User: The target is an HPt domain-containing protein.

Target sequence: MVKNNKYCNLNKLITMLDGDMPSVKEMVIEFFDTIPAYFEEAVTAYEAGDLQRLKGVLHKLKGSIGLIANDQVAAEIVTLHSSVGTDTEKIKTGMESLKHWYPVLCEELKSEMNTL

Starting minibinder: MSEIERIEANIAFLRELIEKVEEAKGSLDDLEEVLKEELPEVKDRTTRAIIKVALYQVENASPEEVKDVADAALDMLKAYIKKLKERKAELEAQ

Co-folded model of the target and the binder:
């Protein structure tokens, strides 16, 4: 059955690891284990108005999600990260979008982890 | 070499790598050098993949992002050490 992921896309990670699927699986596991803490810290920092903390953790999300998500989600994280400290409305919109697609991305990543 | 002995050797290697990454947080060039020098020494598939991901992030980072790139690599290495310790404990309970 062909998978129709809405947000998850492993092609960049697969290419970077030269098609070594056992390594791809291990890195998917590592990202699945690390991304939730980054997400929760981003939400916490945003709610606290702690923009320095938010920008730092969004950089980590940018680096990890950029390898396991489609180009649109990856671009949204880049825009959200660059908006911190410069555009309050883009931060608000970006955080709302992040909260929307993040749970679906996690379910898709879990599914990929289980089938690899 | 037993699986426990391989896990212990891998943990020791990862701890040394963590120290080197911590020492290199000040510069993308230093961080890149550490990761490239360690890559041929790595026996473990997962550790090699982590280093390749970290090198990709270094190559795509600006100098002001060096601490965040290093910290992301450290997060992955520490999470992997945690898994190795859990696996070791499982084997010791058998």
């Amino acid at each position: 059955m062909v998978k129709n992921n809405k947000y998850c896309n492993l092609n960049k990670l697969i290419t970077m690891l030269d098609g070594d699927m056992p390594s791809v699986k291990e890195m998917v596991i590592e990202f699945f284990d690390t991304i939730p803490a980054y997400f929760e810290e981003a939400v916490t920092a945003y709610e606290a108005g702690d923009l320095q903390r938010l920008k730092g953790v969004l950089h980590k999300l940018k680096g990890s999600i950029g390898l396991i998500a489609n180009d649109q989600v990856a671009a949204e994280i880049v825009t959200l990260h660059s908006s911190v400290g410069t555009d309050t409305e883009k931060i608000k919109t970006g955080m709302e979008s992040l909260k929307h697609w993040y749970p679906v991305l996690c379910e898709e990543l879990k599914s990929e982890m289980n089938t690899l | 070499m037993s699986e426990i002995e391989r896990i212990e050797a891998n943990i020791a290697f990862l701890r040394e790598l963590i120290e080197k990454v911590e020492e290199a947080k000040g510069s993308l060039d230093d961080l890149e050098e550490v990761l490239k020098e360690e890559l041929p020494e790595v026996k473990d598939r997962t550790t090699r993949a982590i280093i390749k991901v970290a090198l990709y992030q270094v190559e795509n980072a600006s100098p002001e992002e060096v601490k965040d790139v290093a910290d992301a690599a450290l997060d992955m290495l520490k999470a992997y050490i945690k898994k190795l310790k859990e696996r070791k404990a499982e084997l010791e309970a058998q």

All structures here are predicted, and effects on binding are computed from them rather than measured. What does R45E+T46D+Y56F do to the binder?

Reply: The mutant ranks lower. Binder Arg45 forms a salt bridge with target Asp20, and Thr46 hydrogen-bonds to target Glu26. The replacements put negative charges beside both acids, which probably repel them. Binder Phe56 keeps the tyrosine's contacts with target Met16 and Leu67 and adds Lys12.

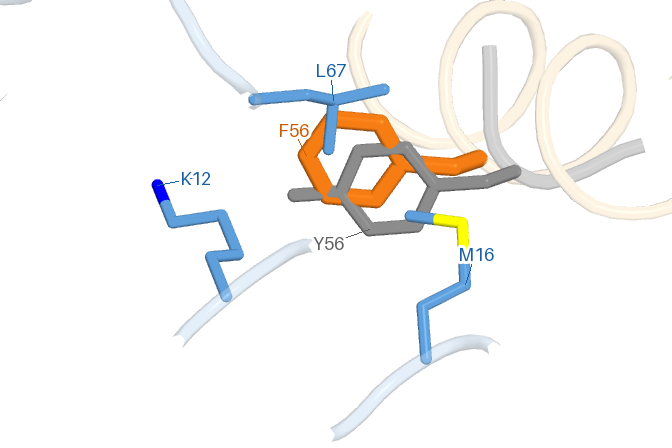
Y56F beside target Lys12, Met16 and Leu67, with the old side chain gray, the new one orange and target residues blue. The close-ups each come from a single predicted structure, whose polar contacts are dashed; only those that persist from model to model count as bonds in the text.

User: What about R6E+L28P+T46V on the starting sequence?

Reply: The modelled interface deteriorates. Binder Val46 touches target Glu26 and Glu30 but cannot make threonine's hydrogen bond. Binder positions 6 and 28 have no lasting contact with the target, though a proline could disturb helix 2.

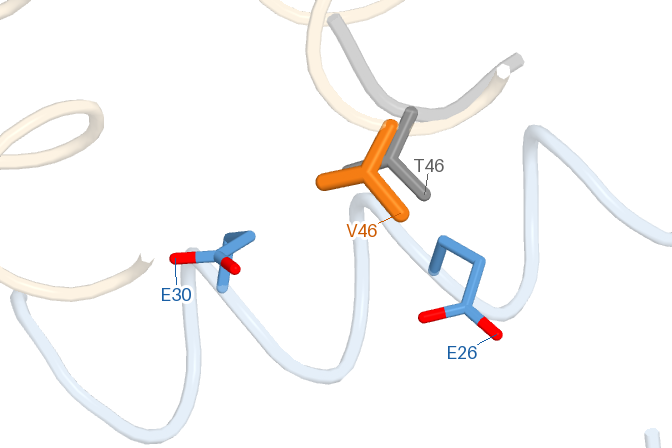
T46V with target Glu26 and Glu30.

User: How does V53A+Q57T+E65T fare?

Reply: It ranks far lower, and the binder cannot be placed reliably. In the parent sequence, Val53 rests against target Met16 and Met27, Gln57 hydrogen-bonds to the target's Gly63 backbone, and Glu65 engages target His59 and Lys62. Shortening all three may remove too much support at once.

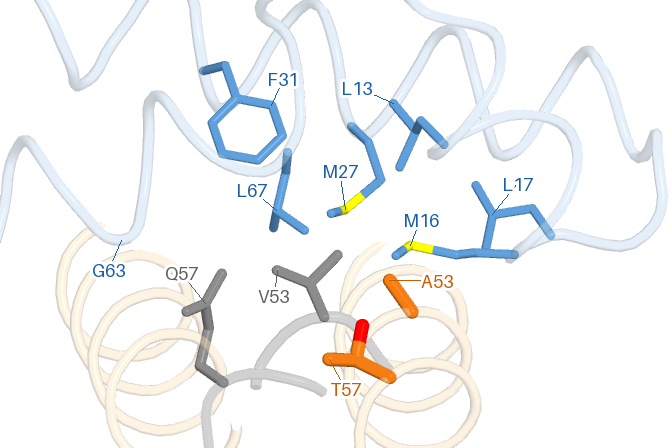
V53A+Q57T near target Met16, Met27, Gly63 and Leu67.

User: And R45F+K52I+Y80F?

Reply: This one ranks lower. Binder Phe45 and Ile52 still touch target Pro22 and Leu17, respectively, but these uncharged side chains give up the salt bridges to target Asp20 and Asp18. Binder position 80 only grazes target Glu30 with either ring.

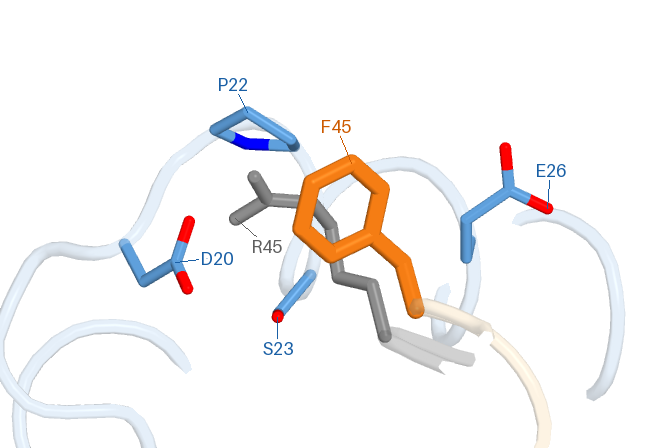
R45F with target Asp20, Pro22, Ser23 and Glu26.

User: What happens with A49T+Y56M+A79R?

Reply: The modelled interface deteriorates. Binder Thr49 gains a hydrogen bond to target Ser23, and Arg79 pairs with target Glu30 and Asp33. However, Met56 misses target Leu67, and binder Arg45, Ile50 and Lys52 lose packing contacts. A looser helix 3 may outweigh the polar gains.

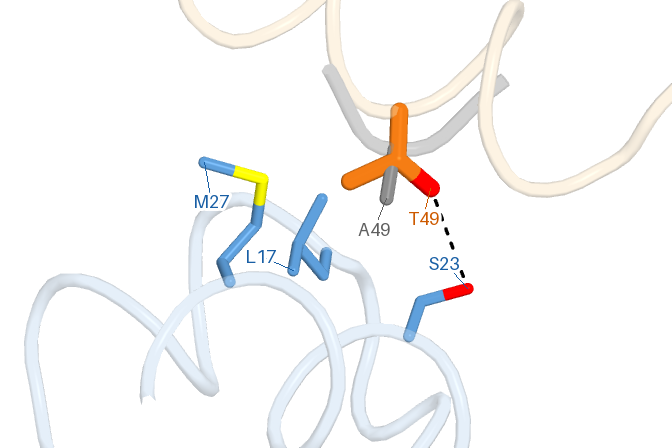
A49T among target Leu17, Ser23 and Met27.

User: What does R45I+K83F do?

Reply: It ranks below the parent sequence. Binder Ile45 keeps target Pro22 but loses Asp20 and Ser23. On helix 4, Lys83 bridges to target Glu30 and Asp33, whereas Phe83 finds no stable partner. That acidic patch probably suits a positive charge better than a nonpolar ring.

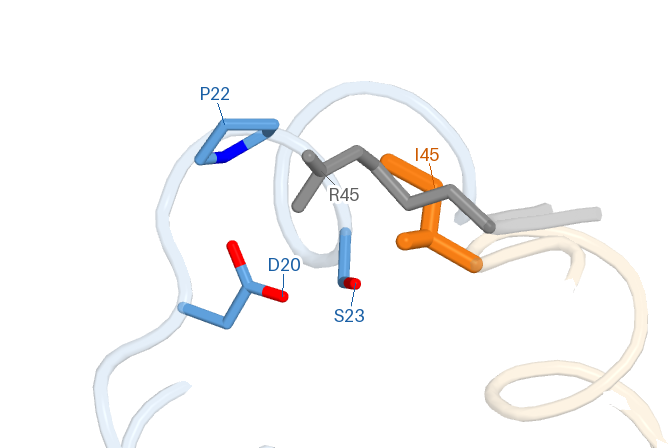
R45I beside target Asp20, Pro22 and Ser23.

User: How about E65A+D68A+D75L?

Reply: The mutant ranks lower. The alanines largely withdraw from target His59, and the bridge to target Lys62 disappears. Binder Leu75 lies against target Tyr38 and Lys60 without aspartate's hydrogen bond or salt bridge. Stripping these acids together from helix 4 probably spoils its match to a basic surface.

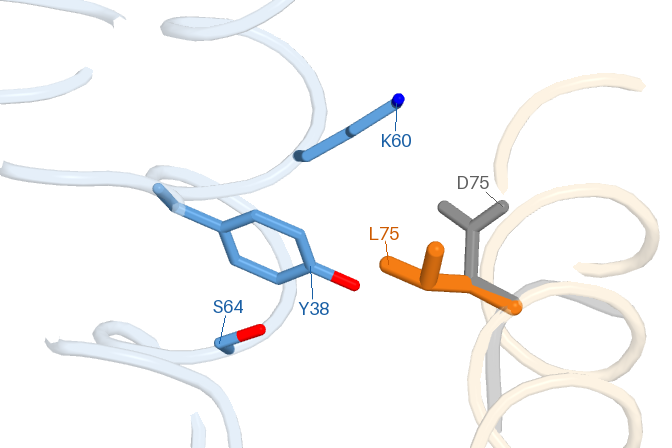
D75L near target Tyr38, Lys60 and Ser64, with the old binder laid onto the new pose.

User: And D68E+D71E?

Reply: The modelled interface improves, and this becomes the parent sequence. Binder Asp71 hardly reaches target Lys60, but Glu71 forms a salt bridge with it. Glu68 keeps target His59 and adds Gly56. Glutamate carries the same charge one carbon farther out, so reach is a plausible explanation, though either replacement could be responsible.

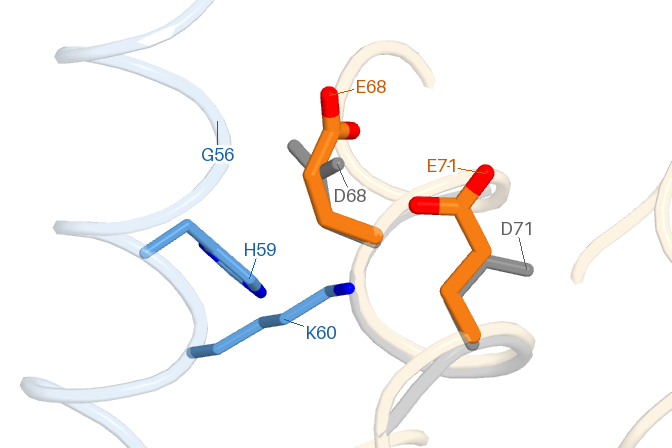
D68E+D71E with target Gly56, His59 and Lys60.

User: What comes of A49S+E68L?

Reply: It ranks far lower. Binder Ser49 keeps target Met27 and adds a hydrogen bond to Ser23, while Leu68 touches target Gly56 and His59 as glutamate does. The contacts do not explain so large a drop, though losing an acid near basic target residues may contribute.

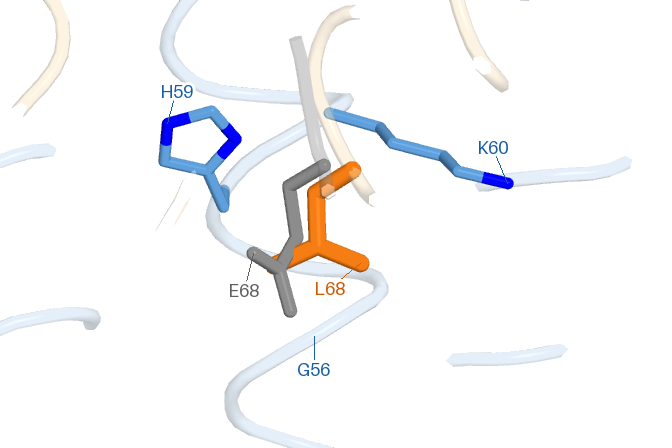
E68L beside target Gly56, His59 and Lys60.

User: How does R45A+E65Q+A79L compare?

Reply: The modelled interface deteriorates. Binder Ala45 loses arginine's contacts with target Pro22 and Ser23, and neutral Gln65 stays against target His59 without the salt bridge to Lys62. Binder Leu79 reaches target Asp33, probably a poor partner for a hydrocarbon side chain.

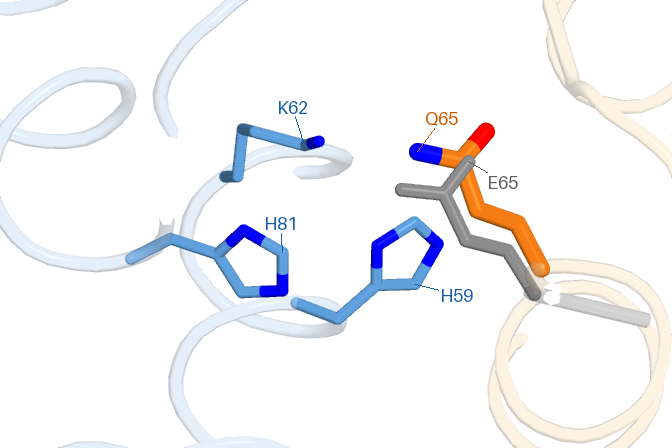
E65Q near target His59, Lys62 and His81.

User: What about Y56F+E71N+D75E?

Reply: That mutant ranks lower. Binder Asn71 loses the salt bridge to target Lys60, while Glu75 retains the polar links to target Tyr38 and Lys60. Phe56 keeps tyrosine's partners, but binder Val53 slips off target Met16. Either the lost charge or the altered packing could matter.

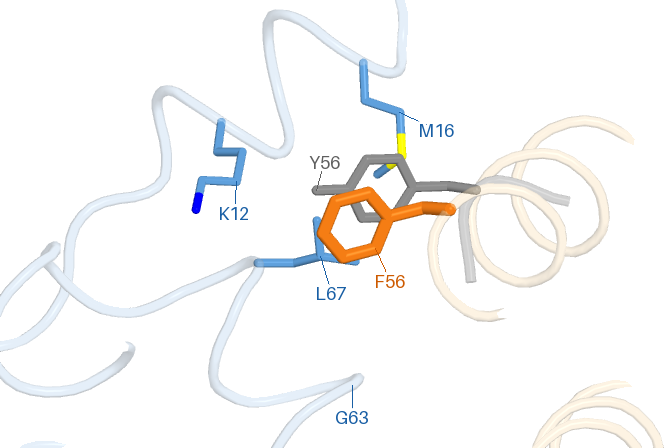
Y56F with target Lys12, Met16, Gly63 and Leu67.

User: And T46Y+A49V+V53N?

Reply: It ranks lower than the parent sequence. Binder Tyr46 touches target Glu26 without threonine's hydrogen bond. Val49 adds target Leu17 and Ser23, but its neighbor Ile50 leaves target Met27. Binder Asn53 loses target Leu67 and sets a polar amide against Met16 and Met27, likely a poor fit for that greasy patch.

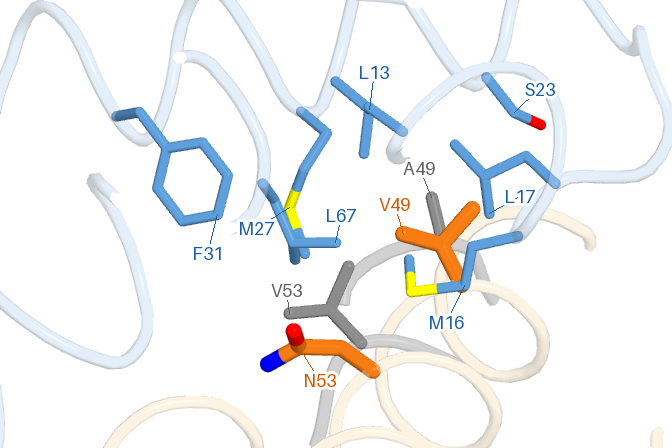
A49V+V53N among target Met16, Leu17, Ser23, Met27 and Leu67.

User: What does A9R+E65K+A72N do?

Reply: It ranks higher and becomes the parent sequence. Binder Lys65 gives up glutamate's contacts with target His59 and Lys62, Arg9 has no lasting partner, and Asn72 only brushes target His59 and Gly63. The binder shifts, bringing its Arg45, Thr46 and Ala49 against target Glu26, Glu30 and Ser23, respectively, while some other contacts lapse. The new seating may help, but the contacts single out no replacement.

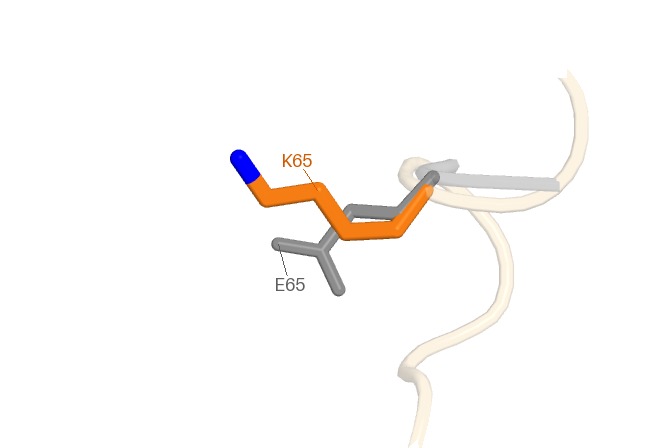
E65K, with the old binder laid onto the new pose and no target residue close enough to draw.

User: How does K52N+D75H+K83I fare?

Reply: The modelled interface deteriorates sharply, leaving no dependable arrangement of the complex. In the parent sequence, Lys52 lies against target Leu17, Asp75 against target Lys60, and Lys83 pairs with target Glu30 and Asp33. Disturbing both contact helices together may be the cause.

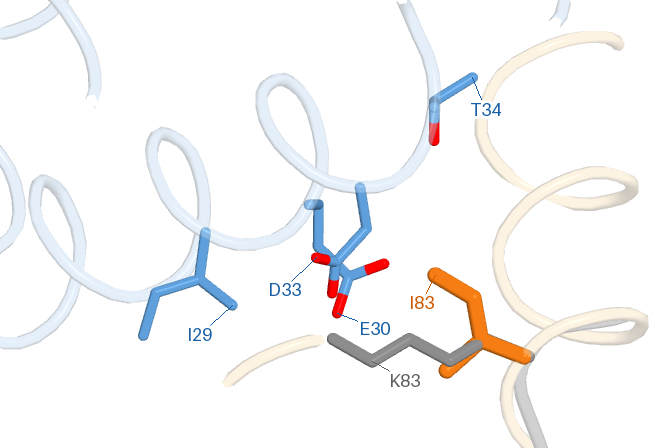
K83I near target Ile29, Glu30, Asp33 and Thr34, with the mutant laid onto the earlier design's pose.

User: What about R45N+A49V+E68D?

Reply: This ranks far lower. Binder Asn45 hydrogen-bonds to target Glu26 but lacks arginine's contacts with Pro22 and Ser23. Val49 reaches target Leu17 as binder Lys52 loses it, and Asp68 gains a salt bridge to target Lys62. Disturbed packing may outweigh the new polar bonds, but the size of the drop is unexplained.

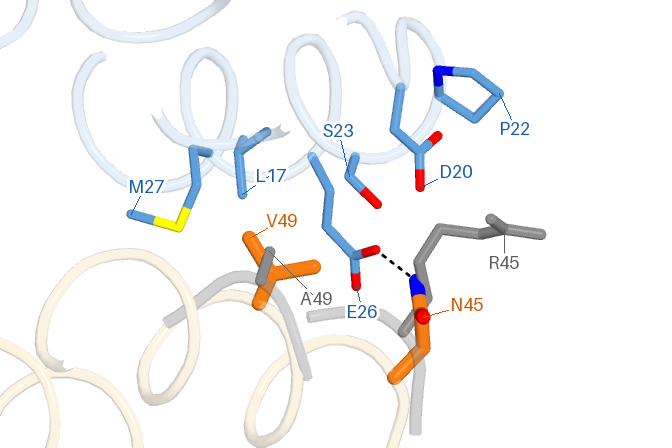
R45N+A49V with target Leu17, Pro22, Ser23, Glu26 and Met27.

User: And Y56I+N72Q+Y80D?

Reply: The mutant ranks much lower, with no trustworthy placement on the target. In the parent sequence, Tyr56 covers target Thr15 and Met16, Tyr80 meets target Glu30, and Asn72 makes only marginal contact. Losing the rings may cost packing, and binder Asp80 could repel target Glu30.

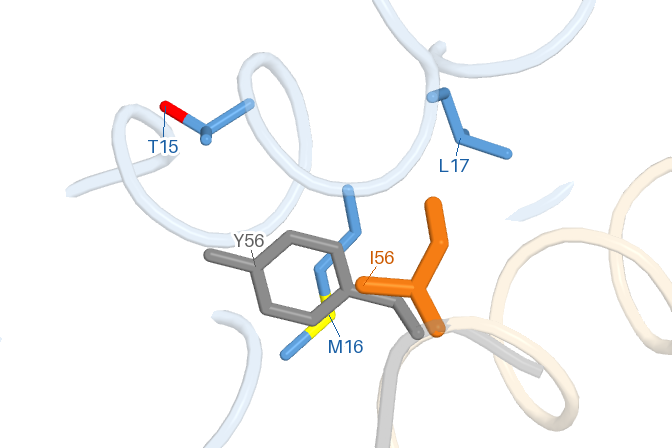
Y56I near target Thr15, Met16 and Leu17, with the mutant laid onto the earlier design's pose.

User: What happens with E71D+L77M+R87K?

Reply: The ranking is essentially unchanged, so the parent sequence stays. In the shifted complex, either acid at binder position 71 only skims target His59, and binder positions 77 and 87 make no consistent contact. These conservative replacements seem to have little to disrupt.

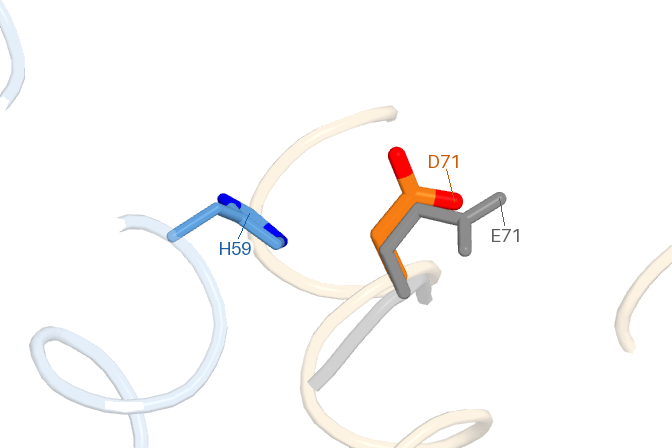
E71D beside target His59.

User: How about V53T+D75S?

Reply: The modelled interface deteriorates greatly. Binder Val53 sits against target Leu17, whereas Thr53 only grazes that residue and the surrounding nonpolar patch. The two side chains are similar in size, suggesting that the hydroxyl is unwelcome. Binder Ser75 also loosens the contact with target Lys60, so the cost may be shared.

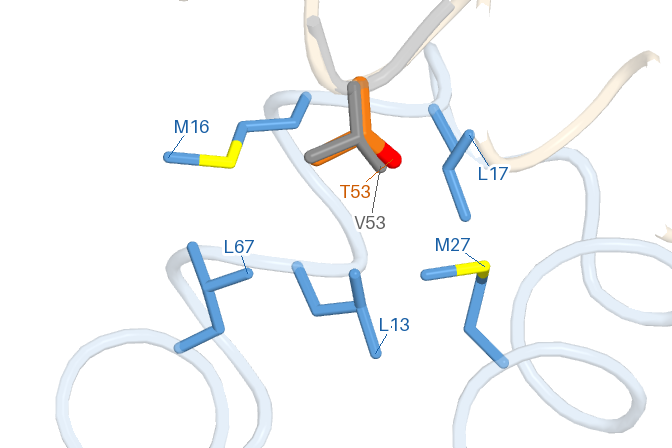
V53T among target Leu13, Met16, Leu17, Met27 and Leu67.

User: What does N10D+D75N+A79P do?

Reply: It ranks higher, and all three replacements carry forward. Binder Pro79 settles against target Thr34, which alanine scarcely reaches. Asn75 eases away from target Lys60, and Asp10 has no regular partner. Elsewhere, binder Glu71 gains a hydrogen bond to target His59, and Met76 meets target Phe31. Proline usually strains a helix, but here it may adjust helix 4 usefully, although its effect is not isolated.

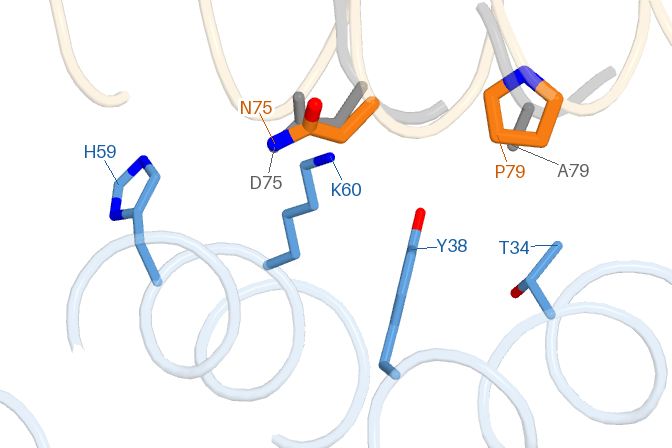
D75N+A79P with target Thr34, Tyr38, His59 and Lys60.

User: Which design is best overall?

Reply: The one carrying A9R+N10D+E65K+D68E+D71E+A72N+D75N+A79P. It ranks far higher than the start, and its interface is predicted with confidence.

Final sequence: MSEIERIERDIAFLRELIEKVEEAKGSLDDLEEVLKEELPEVKDRTTRAIIKVALYQVENASPEKVKEVAENALNMLKPYIKKLKERKAELEAQ

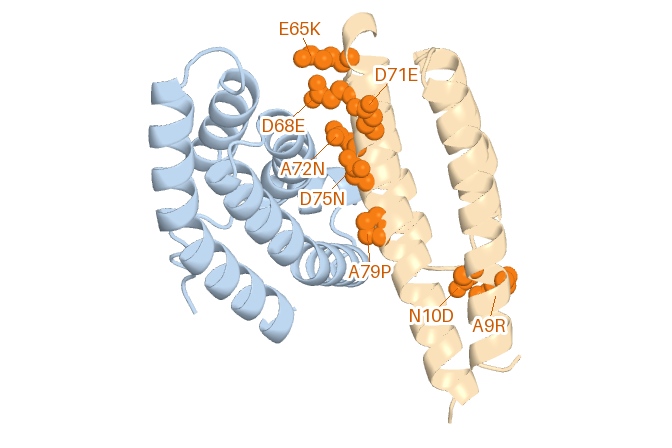
The whole final complex, with the target pale blue, the binder pale orange and side chains that differ from the start as orange spheres.

User: What does this target want from a binder?

Reply: The predictions favor a nonpolar center on helix 3, with binder Ala49 and Ile50 against target Met27, Val53 against target Met16, Leu17 and Leu67, and Tyr56 over target Met16. Around it, they favor long side chains at binder Arg45 and Lys52, lying along target Pro22 and Leu17, and a hydrogen bond from Thr46 to target Glu26.

On helix 4 they favor complementary charge and polarity: binder Glu68 and Glu71 face target Lys62 and His59, and Lys83 faces target Glu30 and Asp33. Between them, binder Met76, Pro79 and Tyr80 fit against target Phe31, Thr34 and Glu30.

Since every mutant combines replacements, these preferences are inferences. The predictions argue against polar side chains at binder position 53, acids facing the target's acids, and giving up binder Arg45, Thr46, Tyr56 or Lys83. They also caution against adding a hydrogen bond or salt bridge at the expense of packing along helix 3.